User: The target is a DUF4166 domain-containing protein from Betaproteobacteria: MGESFDRLPPAVQRFHKLAGLQELHGWVDIEAPSTPAARLLALCLGTPLRATSGPIRFELRAAAESETWTRHFPSQKMTSRLRLEARRVVEQLGAARLTFELCEAEGRLEMRLMGLRFFGVPCPRWLLPKVVAEETGQNDRLHFRVQASLPVIGTVTSYRGHLIVAEKT

The starting minibinder, 68 residues long, is: DDLDEARDLLKFAKDALEIWKKLEKIVDDDETKKFVRFVILLLTKMIRFTKRRIEEMEEEEDDEDDDD

Modelled complex:
């Protein structure tokens, strides 16, 4: 990231510099999975099964090489563990282990899916879901948009919203 | 409700598994057979996971129902 990180909005930069135990608040809009197969996958990932909108409470436990993210959505919580392996971010989310590359594009932070293991079984590249995972910022707000979909199966996960990332003194 | 949804998904997964097991018996091509077996493996794992999740939800519901 380097110089690319400096091009990100201040709120996005502040969020990714947080350490230790943190709690953030915001708003989220969630869409339900589109098919029964997508709902089964969402259950295995621990992602939302029902469409809803409301306040989100975000808990962060950030250590030197790993982070635990707990998203308290209006009707359920979603927990993931993230760490750096070489130049990639590895996320454990329910039964899935996802590997992302981070990119900056026009002031947006994009996470591009590079690999997936589901229940420990590697996913062939032609079966990888299409993932949109973006962060941008406006004033004190970090805006996020996440969507994961598969051909035929449809949308497995879809939510968007913001977190308030207050400017530090 | 979340418990009813999980039960419906378990039935869906079990029905899907039976279909894919039947498909495995028909397929002769080695590469197609590998893909079918891969799907069967994943469905089996998802069914086991969903059963455990249902058991957890049933325990949570019982605890909530006991509170006055």
């Amino acid at each position: 990231m380097g110089e690319s990180f400096d091009r990100l909005p201040p709120a996005v930069q502040r969020f990714h510099k947080l350490a230790g135990l943190q709690e953030l608040h915001g708003w989220v809009d969630i869409e339900a999975p589109s098919t029964p197969a997508a709902r089964l996958l969402a259950l295995c990932l621990g992602t939302p099964l029902r469409a809803t909108s409301g306040p989100i409470r975000f808990e962060l436990r950030a250590a030197a090489e790993s982070e635990t993210w707990t998203r308290h959505f209006p009707s359920q919580k979603m927990t993931s563990r993230l760490r750096l392996e070489a130049r990639r971010v590895v996320e454990q989310l329910g039964a899935a282990r996802l590997t992302f590359e981070l990119c900056e594009a026009e002031g947006r932070l994009e996470m591009r899916l590079m690999g997936l293991r589901f229940f420990g079984v590697p996913c062939p590249r032609w079966l990888l879901p299409k993932v949109v995972a973006e962060e941008t910022g406006q004033n004190d707000r970090l805006h996020f948009r996440v969507q994961a979909s598969l051909p035929v199966i449809g949308t497995v996960t879809s939510y968007r919203g913001h977190l308030i990332v207050a400017e530090k003194t | 409700d979340d418990l009813d949804e999980a039960r419906d998904l378990l039935k869906f997964a079990k029905d899907a598994l039976e279909i894919w097991k039947k498909l495995e018996k028909i397929v002769d091509d080695d590469e197609t057979k590998k893909f079918v077996r891969f799907v069967i493996l994943l469905l089996t794992k998802m069914i086991r996971f969903t059963k455990r999740r249902i058991e957890e939800m049933e325990e949570e519901e019982d605890d909530e129902d006991d509170d006055d």

Where do they meet?

Model: Two binder helices lie against a mostly nonpolar site. On the target, it takes in a helix spanning P36 to C44, the following loop with L49 and R50, and a stretch from F118 to L127. Every structure and outcome here is a computed prediction, with no laboratory measurement behind it. Each trial is compared with the current lead, initially the starting design.

User: What does E5->R do in the binder's first helix?

Model: Predicted affinity is far lower. E5 forms salt bridges with target R39 and R50, whereas the variant cannot be placed reliably on the target. Putting a positive charge beside those arginines probably turns attraction into repulsion.

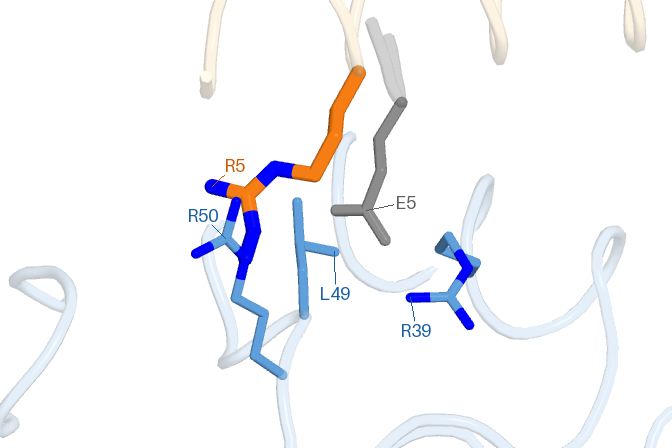
Binder E5->R near target R39, L49 and R50, with the old side chain gray, the new one orange and target residues blue. In every panel, a dashed line is a polar contact in that particular model; some don't hold up in repeat predictions, and the text doesn't count them.

User: And M46->Y/F49->A in the second helix?

Model: This variant is predicted to bind much worse. M46 nestles among target L40, C44, F118 and F119, while F49 covers C44 and F119. With the replacements, no dependable binding arrangement emerges. Tyrosine may crowd the site and alanine may leave a gap, but the trial cannot separate their effects.

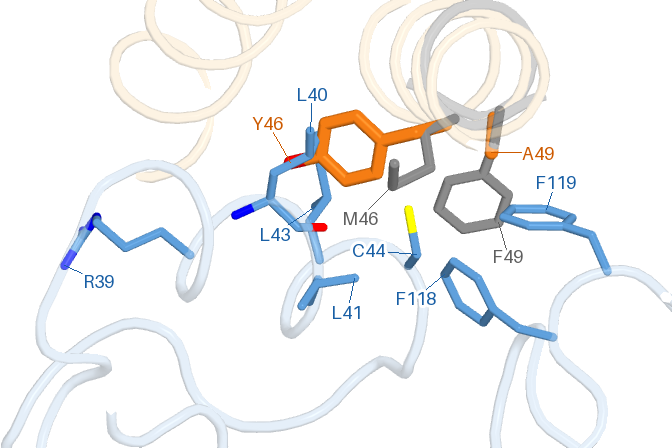
Binder M46->Y/F49->A laid onto the earlier design's pose, near target L40, C44, F118 and F119.

User: What about D1->E/L9->F?

Model: Predicted affinity is again much lower. D1, at the binder's tip, only grazes target R50, while L9 in the first helix rests against target R39, L40 and L43. The variant's position is uncertain. A rigid ring might not fit where leucine does, though D1->E could contribute too.

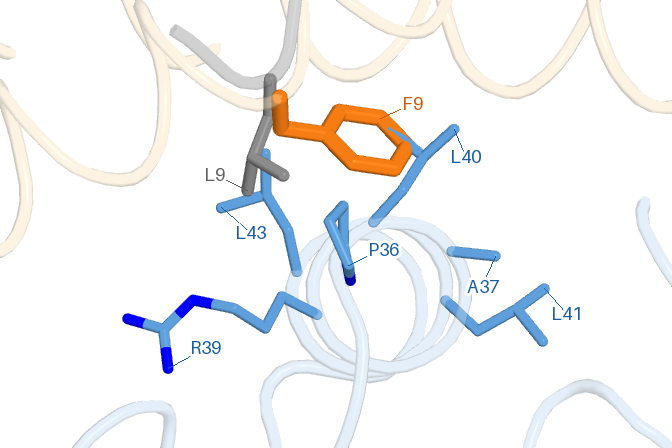
Binder L9->F laid onto the earlier design's pose, near target R39, L40 and L43.

User: How does L9->N/F38->W fare?

Model: It is predicted to bind far worse, and its placement is unreliable. Asparagine puts a short polar group where L9 meets the target's leucines. Tryptophan enlarges the second-helix ring that lies against target V121 and L127. Either replacement could be responsible.

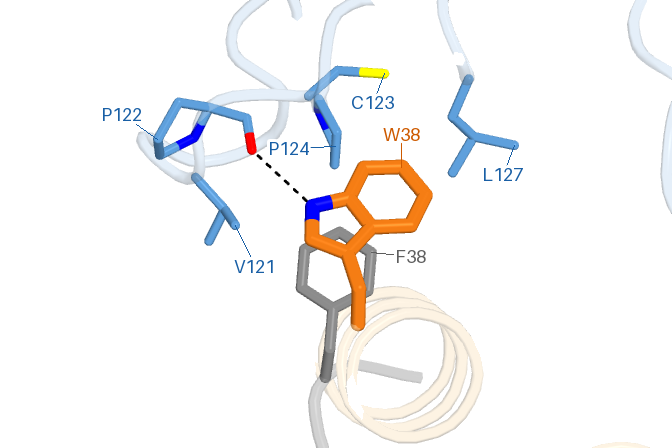
Binder F38->W near target V121, P124 and L127.

User: What happens with M46->E alone?

Model: Predicted affinity ends up much lower. Methionine's flexible, nonpolar chain suits the patch formed by target L40, C44, F118 and F119. Glutamate would have to shed water there with no opposite charge to compensate, which may be why the model finds no convincing complex.

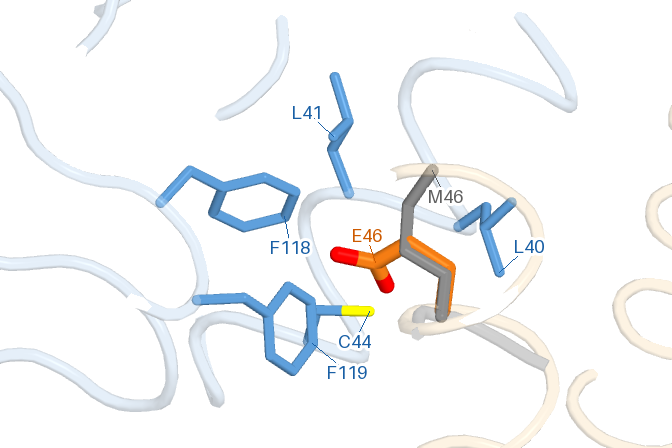
Binder M46->E laid onto the earlier design's pose, near target L40, C44, F118 and F119.

User: And F49->H?

Model: It is predicted to bind worse. Histidine still touches target C44 and F119, but its smaller, more polar ring is probably a poorer partner for them. Farther along the interface, binder F35 also loses contact with target W126.

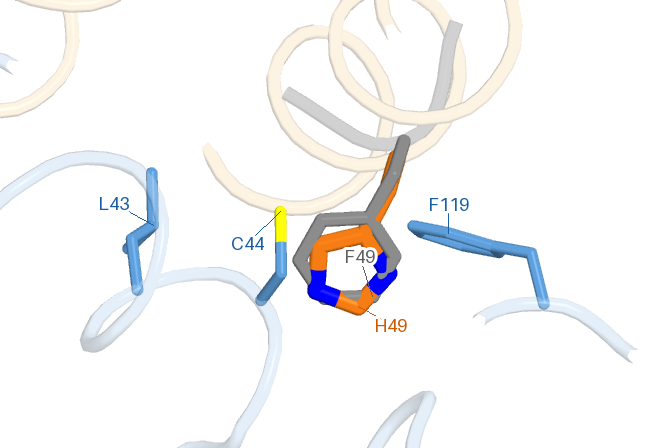
Binder F49->H near target L43, C44 and F119.

User: What comes of D1->E/M46->L?

Model: Predicted affinity is far lower, with no trustworthy fit to the target. Leucine keeps position 46 nonpolar, but its branched shape may not reach between target L40 and F118 as methionine does. D1->E, at a position that only skims target R50, is not tested alone, so that explanation remains tentative.

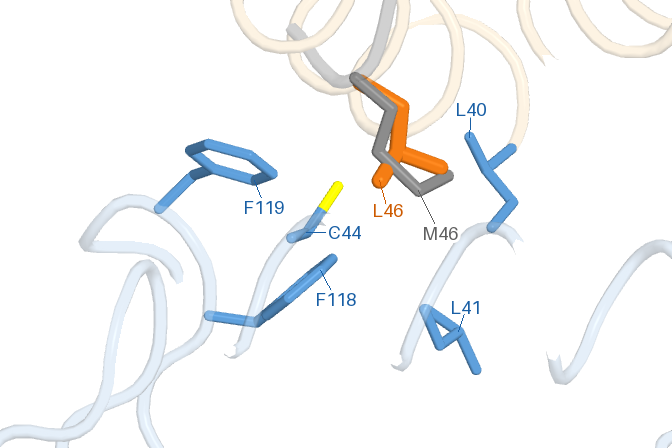
Binder M46->L near target L40, C44, F118 and F119.

User: How about F49->M?

Model: The variant is predicted to bind much worse, and the model cannot settle where it sits. Methionine is nonpolar, yet it does worse than histidine here. That suggests the surface at target C44 and F119 favors a flat ring as well as a hydrophobic partner.

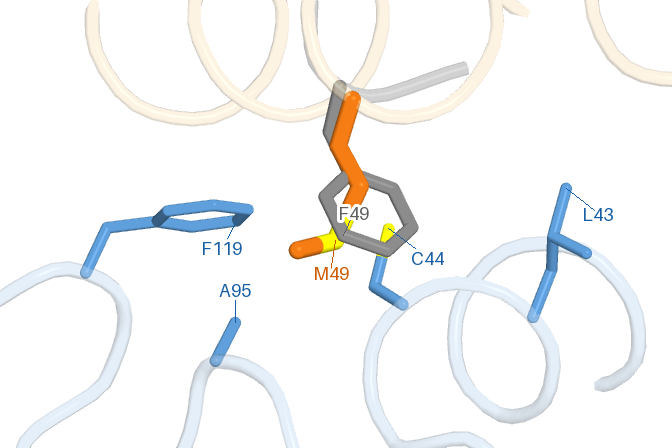
Binder F49->M near target L43, C44 and F119.

User: What does L41->Q do in the binder's second helix?

Model: It leaves predicted affinity far lower. Binder L41 only brushes target V121, and glutamine makes no lasting contact with the target. Losing so light a touch does not explain so large an effect. The starting design remains the current lead.

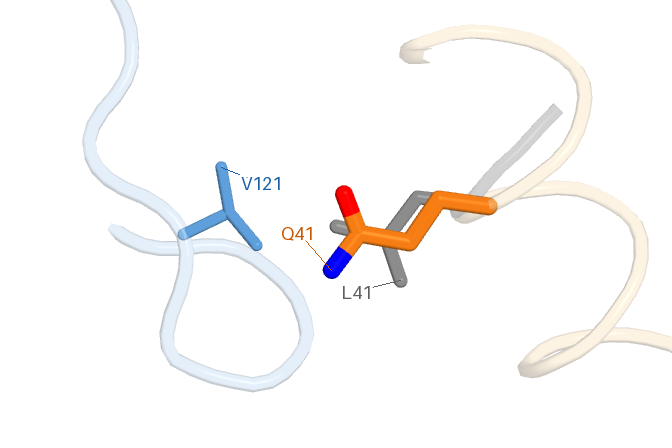
Binder L41->Q near target V121.

User: And D2->E/E31->D?

Model: Predicted affinity is higher, so both replacements carry forward into the current lead. D2, in the first helix, forms a salt bridge with target R50, while the longer E2 only lightly touches R50, S75 and Q76. Position 31, in the second helix, has no consistent target contact before or after. These contacts do not explain the gain, and neither replacement can be credited alone.

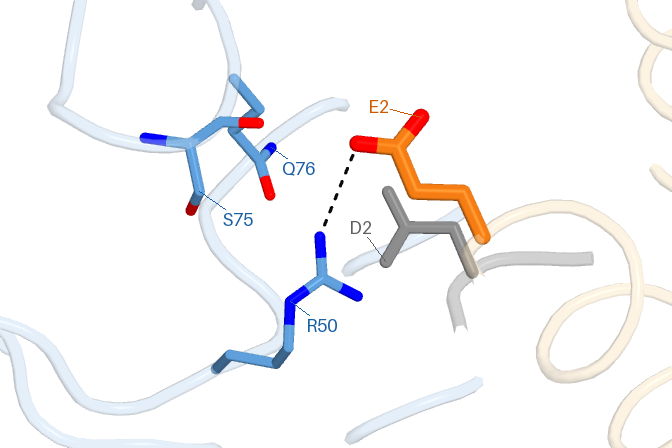
Binder D2->E near target R50, S75 and Q76.

User: What about K22->D?

Model: Predicted affinity is about the same, and the replacement is not kept. Neither lysine nor aspartate at this first-helix position engages the target, which probably explains why a charge reversal is tolerated.

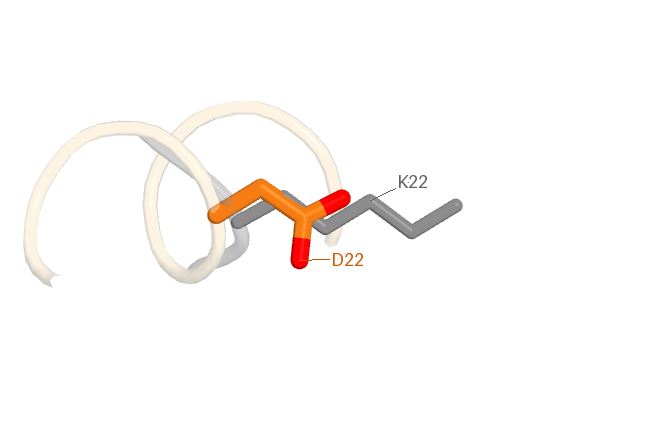
Binder K22->D, with no target residue close enough to be drawn.

User: How does E5->G turn out?

Model: It is predicted to bind far worse. In the current lead, E5 pairs with target R39 and R50 and also leans against L49. Glycine has no side chain to maintain those contacts, and its flexibility may loosen the helix. Simply removing the acid is costly, even without introducing an opposing charge.

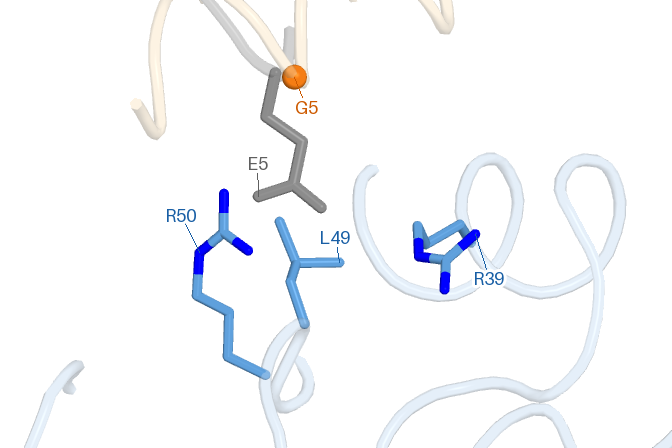
Binder E5->G near target R39, L49 and R50.

User: And E5->L/F49->L?

Model: Predicted affinity is much lower. L5 still rests against target R39 and L49 but cannot form salt bridges. Binder L49 keeps contact with target C44 and F119 without offering a ring, and binder L42 loses target V121. The result fits the earlier single replacements at both positions, though their shares of this loss are unknown.

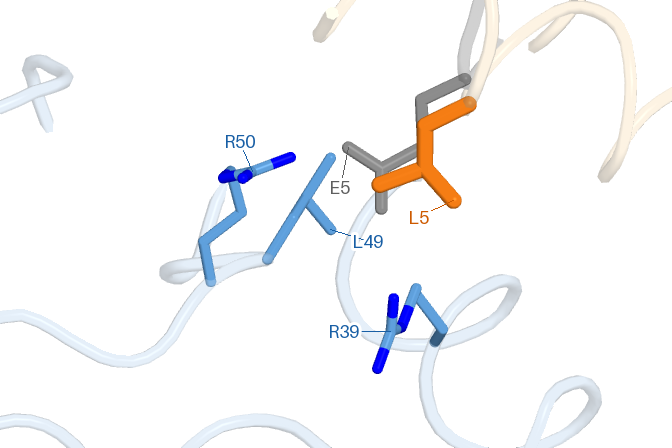
Binder E5->L near target R39, L49 and R50.

User: What does F38->Y do?

Model: It is predicted to bind better, and joins D2->E/E31->D in the current lead. Just before this replacement, F38 contacts only target V121. Y38 reaches V121, P124 and L127, and binder L41 now settles against V121 too. Tyrosine keeps the flat ring and extends it with a hydroxyl, so broader coverage of this patch is a plausible reason for the gain.

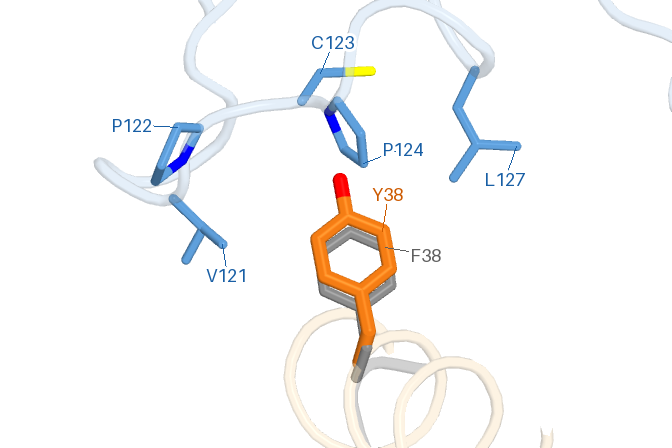
Binder F38->Y near target V121, P124 and L127.

User: What about A6->M/L43->K?

Model: This pair is predicted to bind much worse. In the first helix, M6 gains a contact with target L43 that alanine lacks. In the second, binder L43 just grazes target L40, and lysine loses that touch. Binder E5 also slips off target L49. Methionine's bulk or lysine's charge might disturb how the helices sit together. Either way, a new contact does not guarantee a gain.

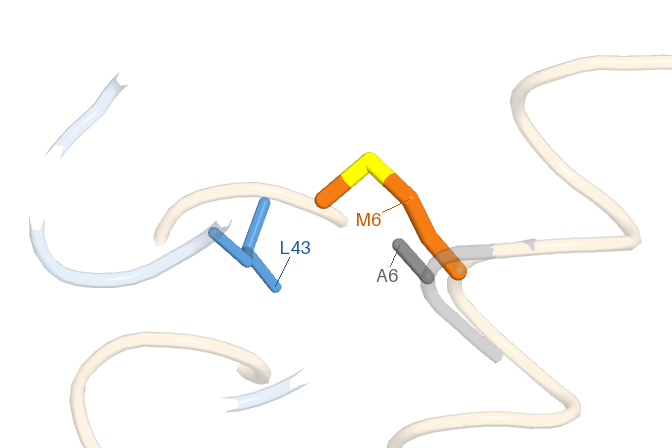
Binder A6->M near target L43.

User: And F12->S/F49->H?

Model: Predicted affinity is far lower. F12, in the first helix, covers target P36 and A37, which the small, polar serine no longer reaches. H49 retains target C44 and F119 but loses target L43. Binder E5, L9 and A13 also lose contact with target L49, L43 and L40, respectively. F49->H alone costs less on the starting design, suggesting that F12->S adds to the loss, though it is not isolated.

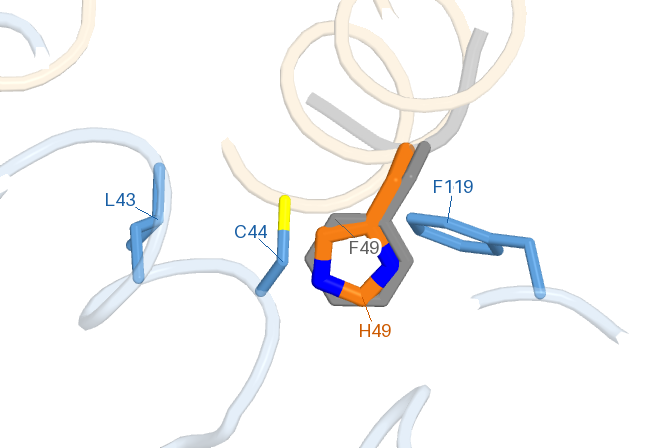
Binder F49->H near target L43, C44 and F119.

User: How does A16->E fare?

Model: Predicted affinity is essentially unchanged, so the current lead stays. Neither side chain at this first-helix position holds a contact with the target, and the added charge probably has room to remain in water.

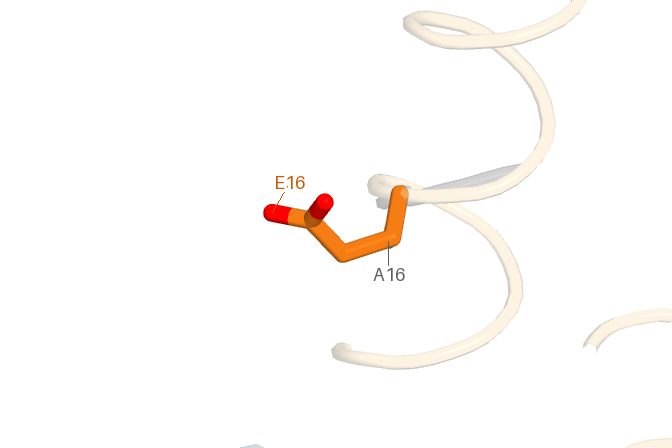
Binder A16->E, with no target residue close enough to be drawn.

User: What happens with L9->Q?

Model: It is predicted to bind far worse, with no reliable placement on the target. Leucine fits against target R39, L40 and L43, where glutamine's polar amide is probably a poor match. Together with the paired trials containing phenylalanine and asparagine, this suggests that position 9 needs both nonpolar character and a suitable shape.

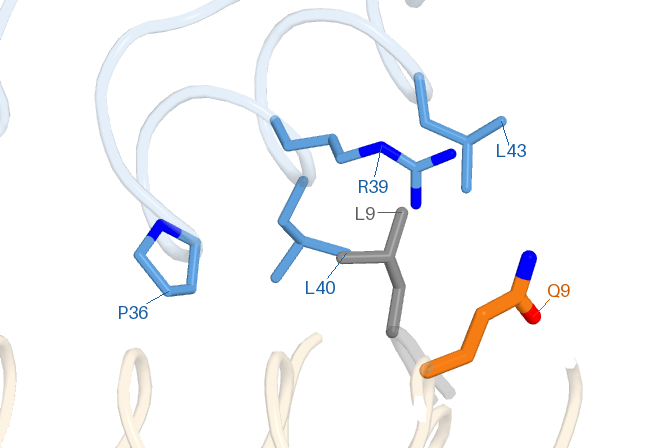
Binder L9->Q near target R39, L40 and L43.

User: Which design comes out best overall?

Model: The one carrying D2->E/E31->D/F38->Y. It is predicted to bind far better than the starting design, and its interface is modelled with confidence.

Its sequence is: DELDEARDLLKFAKDALEIWKKLEKIVDDDDTKKFVRYVILLLTKMIRFTKRRIEEMEEEEDDEDDDD

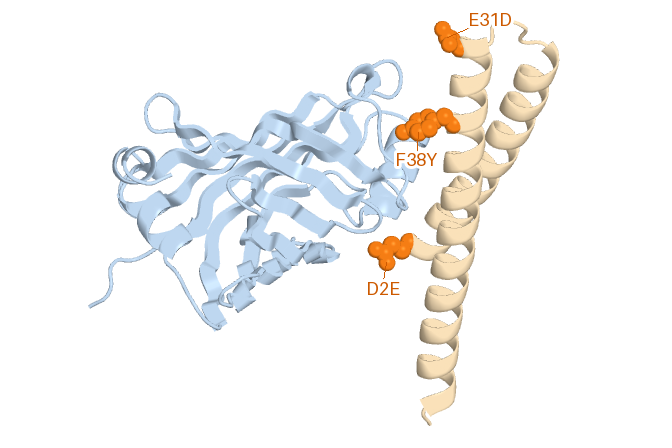
The whole final complex, with the target pale blue, the binder pale orange and the side chains of D2->E/E31->D/F38->Y as orange spheres.

User: So what does this target want from a binder?

Model: The predictions favor an acidic anchor beside a closely fitted nonpolar surface. On the binder's first helix, that means glutamate at position 5 for target R39 and R50, and leucine at 9 against target L40 and L43. Keeping F12 over target P36 and A37 also looks sensible, on less direct evidence.

On the second helix, they favor flexible methionine at 46 among target L40, C44, F118 and F119, phenylalanine at 49 over C44 and F119, and tyrosine at 38 across V121, P124 and L127. Binder L41 is best kept, beside target V121. Binder A13, F35, L42, K45 and T50 complete the interface, but no trial tests their preferences.

Binder positions 16 and 22 tolerate an acid, while E2 and D31 are favored only as a pair. The predictions argue against removing or reversing the charge at 5, putting polar side chains at 9, 41, 46 or 49, and assuming that one hydrophobic side chain can stand in for another.